# Designing an antibody Fv against the ENTH domain-containing protein of Phytophthora kernoviae

Target sequence: MNRQVLAEATSLHDGPVPVYLMEEIANTSKASARDAEKIADFMLGRLNKSNLNVKLKALQIISFCIREGGPAFTEAIREEEQELSAYLRT

Starting Fv, numbered sequentially along each chain: VH: QVQLVESGGNVVQPGRSLRLSCTASGFSLSDYLMHWVRQAPDKGLEWVAIIYVAEDLKFYADSVKGRFTISRDNSKDTLYLQMNSLRAEDTAVYYCAKLDFDEGGSDYLDVWGQGTTVTVSS VL: DIQMTQSPSTLSASVGDRVTITCRASQSVYNYFAWYQQKPGKAPKLLIYKVSSLASGVPSRFSGSGSGTEFTLTISGLQPDDFATYYCQQSEDLITFGQGTKVEIK

In silico complex, binder last:
């Protein structure tokens, strides 16, 4: 999955995530554990942006991929979230 | 091998229009977000515009909004900047630059063109 | 709009010196931060991305550090090739550059 596509899906634009991009991202995450990990890493990174549209789009894509993706995506999110939570407590 | 080459810079009078071109080689322009960045004589860098992969999504600096239009022709691997209602303060070297992302979604401009010079004077 | 302020604006140094350039952001930019080098008549060149990661081909005498609102570029053992202007850049919200720091020969 091209990171440029992931950046476009989480744009600053005040509008919805394009449905075709959301479905493409979810299908890619389901088909490949390596791509699921890349998508998870990218989306978690996008949550650091202060722009509300970027944050909400990243959360929407994460939520969609948890529902429609395979277990590799859910596991990648769980691992990264636990590491971030541990870091923030120190 | 990866290269960007700008062209179309010229000397023009205030109020006129000019179109800059940026030709990509060694990569597909359709795969990357692209920027225009300018530098006035003896001044720093000023971001001008970004175009996303879908071409319908574009953002501009406030100083050029409503006057400049970024676009691309992917069949020619060429990026454009249409500059209308030019002002003296638009005088600068204009660079196109390729945006890239690390694995965590941080972005940076990894390839720049050589620049093309626009001079707006009466 | 995130403003990036570099200091100093101009720095005079000798070959072999340790040089430090500071960049301050008007609000947190997290790690969405890069340094660029520009020599006269040339385009800018990516030097450091993600605060501290060296771009390909950049010598190890360059290092970056910082977080949030305060960032530093350090050149350990300045070389003749390093006399240039350096720009910081945030990409947390669109793109903003610092005003530049010119490193000159003393």
């Amino acid at each position: 999955m091209n990171r440029q596509v992931l950046a476009e899906a989480t744009s600053l634009h005040d509008g919805p995530v394009p449905v075709y991009l959301m479905e493409e991202i979810a299908n890619t995450s389901k088909a490949s554990a390596r791509d699921a990990e890349k998508i998870a890493d990218f989306m978690l990174g996008r949550l650091n942006k202060s722009n509300l549209n970027v944050k909400l789009k990243a959360l929407q894509i994460i939520s969609f991929c948890i529902r429609e993706g395979g277990p590799a995506f859910t596991e990648a999110i769980r691992e990264e979230e636990q590491e971030l939570s541990a870091y923030l407590r120190t | 091998q990866v290269q960007l080459v700008e062209s179309g810079g010229n000397v023009v009078q205030p109020g006129r229009s000019l179109r800059l071109s940026c030709t990509a080689s060694g990569f597909s322009l359709s795969d990357y977000l692209m920027h225009w960045v300018r530098q006035a004589p003896d001044k720093g860098l000023e971001w001008v515009a970004i175009i996303y992969v879908a071409e319908d999504l574009k953002f501009y600096a406030d100083s050029v909004k409503g006057r400049f239009t970024i676009s691309r022709d992917n069949s020619k691997d060429t990026l454009y900047l249409q500059m209308n209602s030019l002002r003296a303060e638009d005088t600068a070297v204009y660079y196109c630059a390729k945006l890239d992302f690390d694995e965590g979604g941080s972005d940076y401009l990894d390839v720049w063109g050589q620049g093309t010079t626009v001079t707006v004077s009466s | 709009d995130i403003q990036m302020t570099q200091s100093p604006s101009t720095l005079s140094a000798s070959v072999g010196d340790r040089v430090t350039i500071t960049c301050r952001a008007s609000q947190s930019v997290y790690n969405y931060f890069a340094w660029y080098q520009q020599k006269p008549g040339k385009a800018p060149k990516l030097l450091i991305y993600k605060v501290s990661s060296l771009a390909s081909g950049v010598p190890s005498r360059f290092s970056g550090s910082g977080s949030g609102t305060e960032f530093t570029l350090t050149i350990s053992g300045l070389q003749p090739d390093d006399f240039a202007t350096y720009y910081c850049q945030q990409s947390e919200d669109l793109i903003t550059f610092g005003q530049g720091t010119k490193v000159e020969i003393k």

Every structure and binding outcome described here is computed rather than measured.

## The heavy-chain loops and the light-chain edge

Q: Does the heavy-chain edit H:Tyr52Lys make the binder stick better to the target?

A: No, predicted binding is far worse. H:Tyr52 rests against target Glu8 and Ser11, and with lysine the complex cannot be modelled reliably. A flexible, charged chain is probably a poor substitute for the ring. The starting Fv remains the working design. (Binder residues carry H: or L: for the heavy or light chain; target residues have no prefix.)

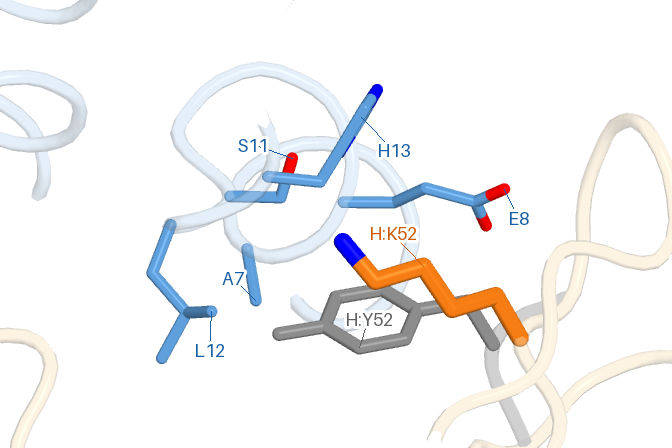
H:Tyr52Lys near target Glu8 and Ser11, with the old side chain gray, the new one orange and target residues blue. Here and below, any dashes link polar atoms that lie close in one sampled model; the text goes by what most predictions agree on, which may be fewer bonds.

Q: Does the candidate with H:Leu33Trp and L:Glu92Leu gain or lose affinity?

A: It loses predicted affinity, and its placement becomes uncertain. H:Leu33 contacts Gln4, while L:Glu92 hydrogen-bonds to Lys49 and Ser50. Tryptophan may crowd its site, and a leucine side chain cannot hydrogen-bond, so either edit could be responsible.

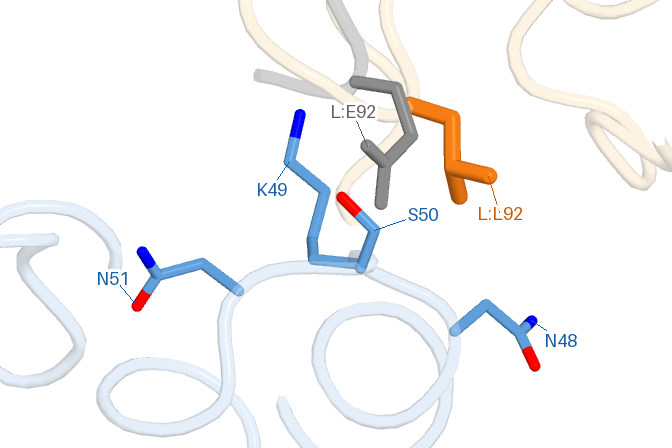
L:Glu92Leu near target Lys49 and Ser50.

Q: Does H:Val53Leu reduce the binder's hold on the target?

A: No, the predicted hold becomes much firmer. Valine offers only a backbone hydrogen bond to Glu8. Leucine keeps it and also nestles against Gln4, Val5 and Glu8, suggesting that its extra length reaches the helix surface. Elsewhere, L:Tyr30 gains a hydrogen bond to Asn48. This candidate becomes the working design.

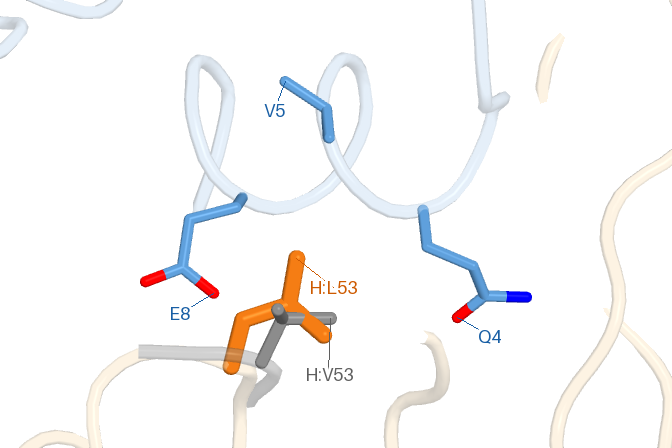
H:Val53Leu near target Gln4, Val5 and Glu8.

Q: Is the candidate with H:Leu33Met, H:Tyr52Phe and L:Tyr30Met worse at binding than the working design?

A: No, they are predicted to be comparable. H:Met33 shifts its packing from Gln4 to Ala7 and Glu8, and L:Met30 only grazes Asn48, losing the hydrogen bond. H:Phe52 still covers Glu8 and Ser11, hinting that the ring matters more than the hydroxyl. These edits are not kept.

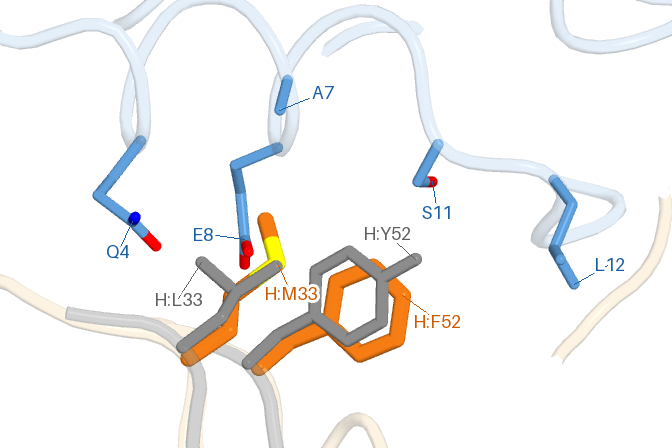
H:Leu33Met and H:Tyr52Phe near target Gln4, Ala7, Glu8 and Ser11.

Q: Would the binder bind better or worse after H:Leu53His and H:Gly105Val?

A: Far worse, by prediction, with no dependable bound arrangement. Polar histidine may spoil leucine's fit against Gln4, Val5 and Glu8. Alternatively, valine may strain the loop where the H:Gly105 backbone bonds to Arg46.

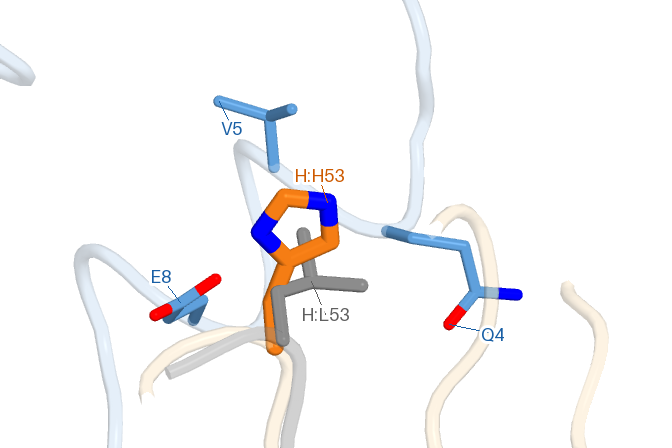
H:Leu53His near target Gln4, Val5 and Glu8.

Q: Do H:Asp31Phe, H:Asp102Ser and H:Gly104Ser make the binder stick better?

A: No, modelled binding is worse. H:Phe31 loses aspartate's backbone hydrogen bond to Asn2, a possible cause, while both serines stay as marginal as the residues they replace. A new salt bridge from H:Asp107 to Lys49 does not compensate.

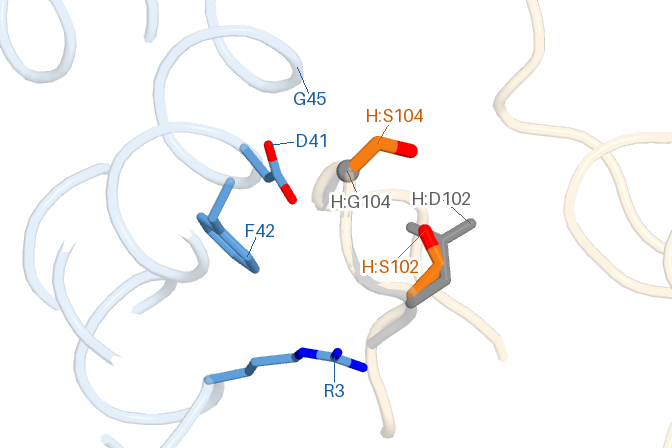
H:Gly104Ser and H:Asp102Ser near target Arg3, Asp41 and Phe42.

Q: Does the H:Tyr52Leu candidate gain or lose affinity?

A: It loses a great deal of predicted affinity. Leucine still meets Glu8 but no longer reaches Ser11. The bond from L:Tyr30 to Asn48 also goes, although H:Asp107 pairs with Lys49. Hydrophobicity alone seems insufficient at a site that suits a broad ring.

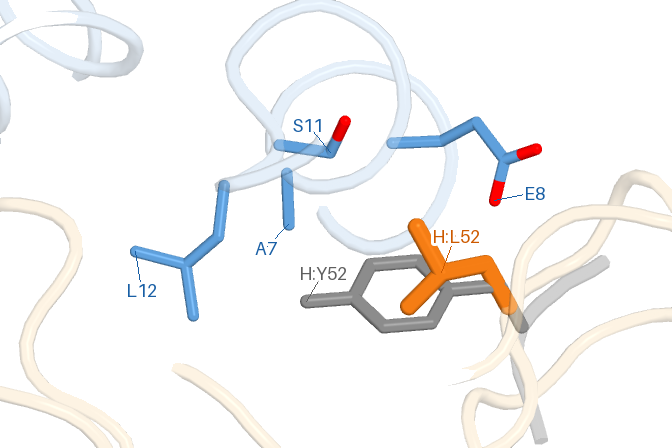
H:Tyr52Leu near target Glu8 and Ser11.

## Contacts along the target's helices and adjoining loops

Q: Do H:Asp102Gly and L:Leu94Tyr loosen the binder's hold?

A: No, the computed hold is about the same. Tyrosine lies against Leu12 as leucine does. In the third heavy-chain loop, new backbone bonds to Arg3 and Asp41 replace others to Arg3, Phe42 and Arg46, perhaps an even trade. Neither edit is kept.

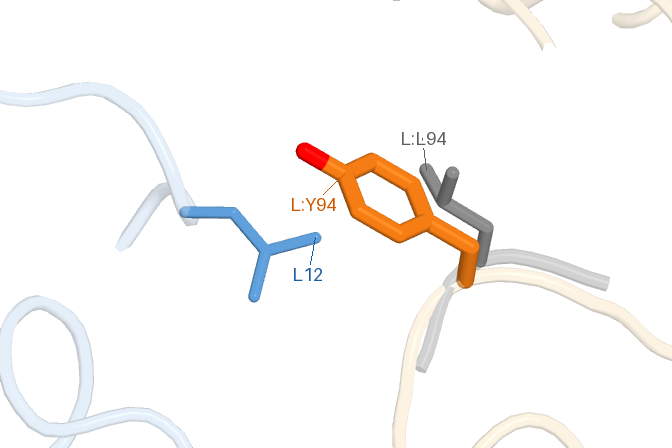
L:Leu94Tyr near target Leu12.

Q: Is the candidate with H:Leu33His and H:Leu57Ser a weaker binder than the working design?

A: Yes, it is predicted to be weaker. Histidine adds a hydrogen bond to the Gln4 backbone and packing against Ala7 and Glu8, but serine gives up most of leucine's contact with His13. That loss, or the cost of burying histidine, may outweigh the gains.

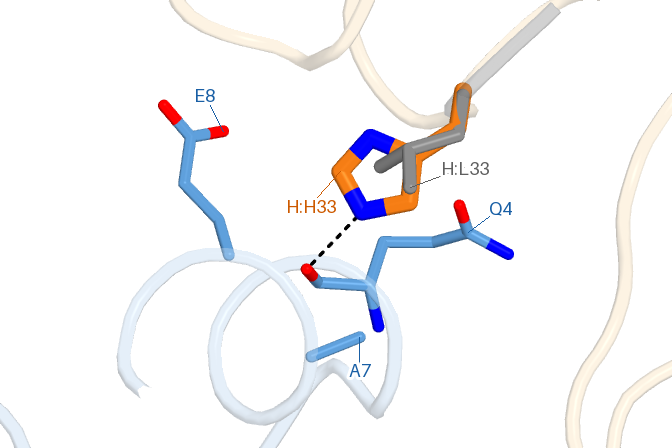
H:Leu33His near target Gln4, Ala7 and Glu8.

Q: Would binding be better or worse after H:Tyr52His and L:Ser91Lys?

A: Much worse, according to the prediction, which yields no trustworthy pose. The smaller, more polar ring may cover Glu8 and Ser11 poorly. The L:Ser91 backbone bonds to Lys49, so lysine there could also bring like charges together.

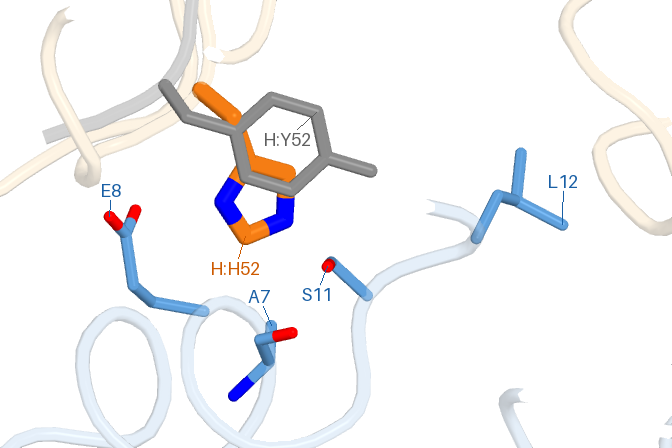
H:Tyr52His, laid onto the earlier design's pose, near target Glu8 and Ser11.

Q: Does H:Phe101Val improve the binder's grip?

A: No, it weakens predicted binding. Phenylalanine spans Arg3, Gln4, Ala7 and Phe42, whereas valine retains only Phe42. Despite new salt bridges from H:Asp107 to Arg46 and Lys49, valine appears too small to replace a ring that touches both helices.

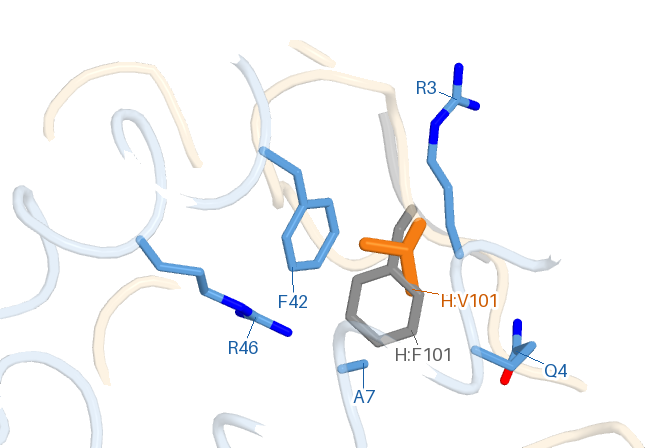
H:Phe101Val near target Arg3, Gln4, Ala7 and Phe42.

Q: Does the candidate with H:Tyr32His and L:Tyr32Asp gain or lose affinity?

A: Neither; predicted affinity is roughly conserved. Histidine preserves the Gln4 contact. L:Asp32 gives up tyrosine's bond to the Gly45 backbone and its packing against Asn48, but forms a salt bridge with Lys49 that may offset the losses. The working design is unchanged.

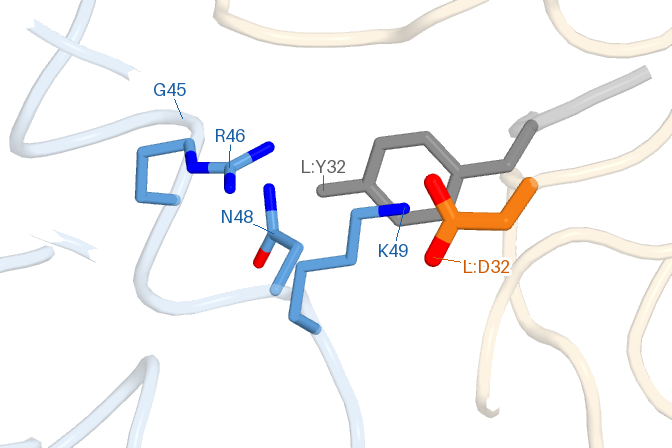
L:Tyr32Asp near target Gly45, Asn48 and Lys49.

## The rim of the heavy-chain footprint

Q: Do H:Lys58Ile and H:Gly104Arg reduce how well the binder holds on?

A: No, the modelled hold becomes firmer. Glycine only brushes the helix around Asp41, while arginine settles against that residue. A long, positive side chain plausibly suits this acidic spot. H:58 makes no lasting target contact before or after, though an indirect contribution is possible. Both edits enter the working design.

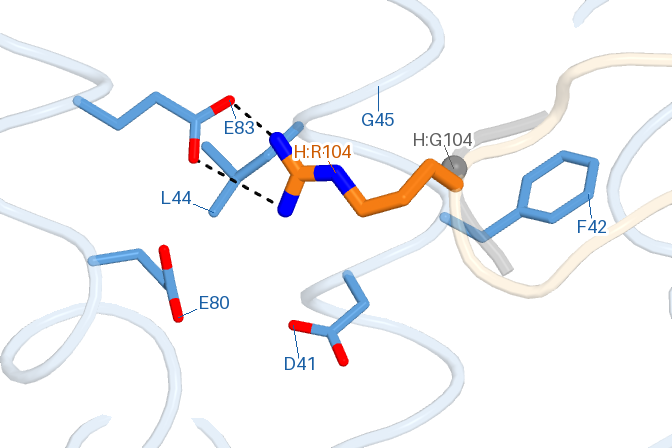
H:Gly104Arg near target Asp41, Leu44 and Gly45.

Q: Is the candidate with H:Ala54Asp, H:Asp56Thr and H:Tyr108Trp worse at binding?

A: No, it is predicted to be better. The contacts do not explain why: H:Asp54 keeps the backbone bond to Glu8 but puts a like charge beside it, and the other two positions have no stable target contact in either form. All three edits are carried forward.

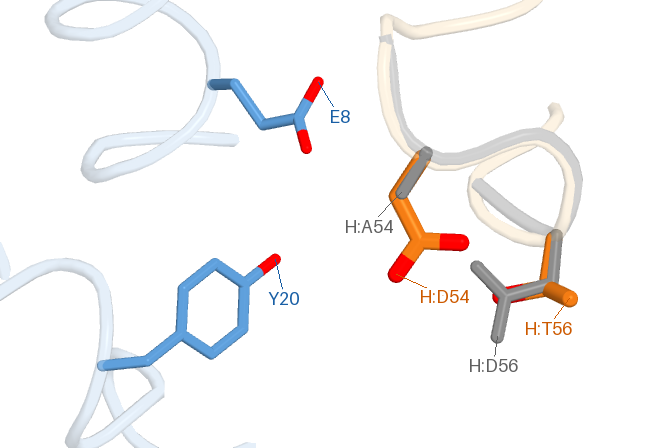
H:Ala54Asp and H:Asp56Thr near target Glu8 and Tyr20.

## Around target Phe42 to Lys49

Q: Would the binder bind better or worse after H:Leu99Asn, H:Asp107Glu and L:Tyr32Phe?

A: Worse, the prediction suggests. H:Asn99 keeps the backbone bond to Gln4, and H:Glu107 turns a faint contact with Lys49 into a salt bridge. However, L:Phe32 lacks the hydroxyl that bonds to Gly45, and H:Arg104 loses its packing against Asp41 and Leu44. Either loss might matter.

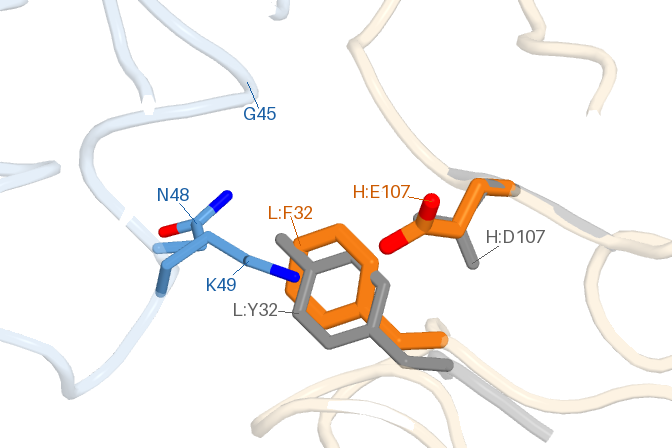
L:Tyr32Phe and H:Asp107Glu near target Gly45, Asn48 and Lys49.

Q: Do L:Tyr32Phe and L:Ser91Asp help the binder stick?

A: No, computed binding is worse. L:Asp91 keeps the backbone bond to Lys49 without adding a salt bridge. The Gly45 bond disappears again, as do bonds from L:Tyr30 to Asn48 and L:Glu92 to Lys49. This points to a useful hydroxyl on L:Tyr32, although that edit is never tested alone.

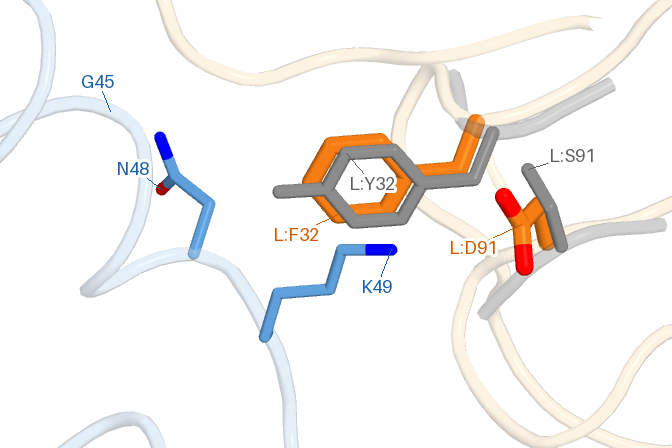
L:Tyr32Phe and L:Ser91Asp near target Gly45, Asn48 and Lys49.

Q: Does the H:Phe101Ala candidate gain or lose affinity?

A: Its predicted affinity falls sharply. The backbone bond to Arg3 survives, but all the ring's packing vanishes, and H:Arg104 no longer rests on Leu44 and Gly45. New salt bridges to Arg3, Asp41 and Arg46 apparently cannot make up for the missing bulk.

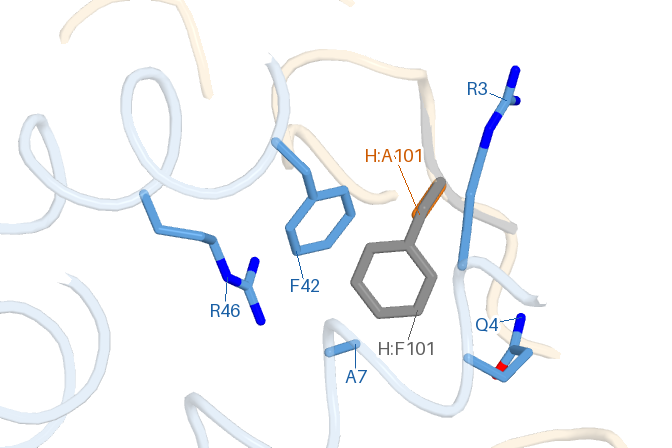
H:Phe101Ala near target Arg3, Gln4, Ala7 and Phe42.

## The whole interface

The best design carries H:Val53Leu, H:Ala54Asp, H:Asp56Thr, H:Lys58Ile, H:Gly104Arg and H:Tyr108Trp, with the light chain unchanged. It is predicted to bind far better than the starting Fv, through a confidently modelled interface.

Final sequence: VH: QVQLVESGGNVVQPGRSLRLSCTASGFSLSDYLMHWVRQAPDKGLEWVAIIYLDETLIFYADSVKGRFTISRDNSKDTLYLQMNSLRAEDTAVYYCAKLDFDERGSDWLDVWGQGTTVTVSS VL: DIQMTQSPSTLSASVGDRVTITCRASQSVYNYFAWYQQKPGKAPKLLIYKVSSLASGVPSRFSGSGSGTEFTLTISGLQPDDFATYYCQQSEDLITFGQGTKVEIK

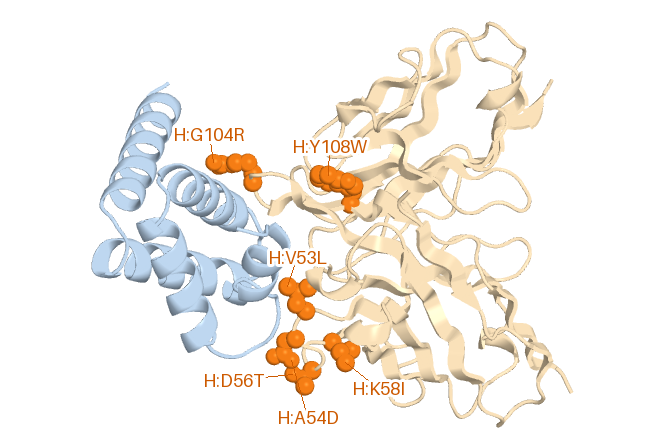
The final complex, with the target pale blue, the binder pale orange and side chains that differ from the start as orange spheres.

For this target, the predictions favor close packing by three heavy-chain side chains. These are phenylalanine at H:101, between Phe42 and the helix bearing Arg3; tyrosine, or possibly phenylalanine, at H:52, over Glu8 and Ser11; and leucine at H:53, against Gln4, Val5 and Glu8. Arginine at H:104, which finally lies along Asp41, Leu44 and Gly45, is favored too, although it and the other retained edits are supported only in combination.

On the light chain, the predictions more tentatively favor polar partners for the stretch from Gly45 to Ser50: tyrosine, or perhaps aspartate, at L:32 and glutamate at L:92. They argue against shrinking H:101, against lysine, leucine and possibly histidine at H:52, and against counting on extra salt bridges to replace lost packing.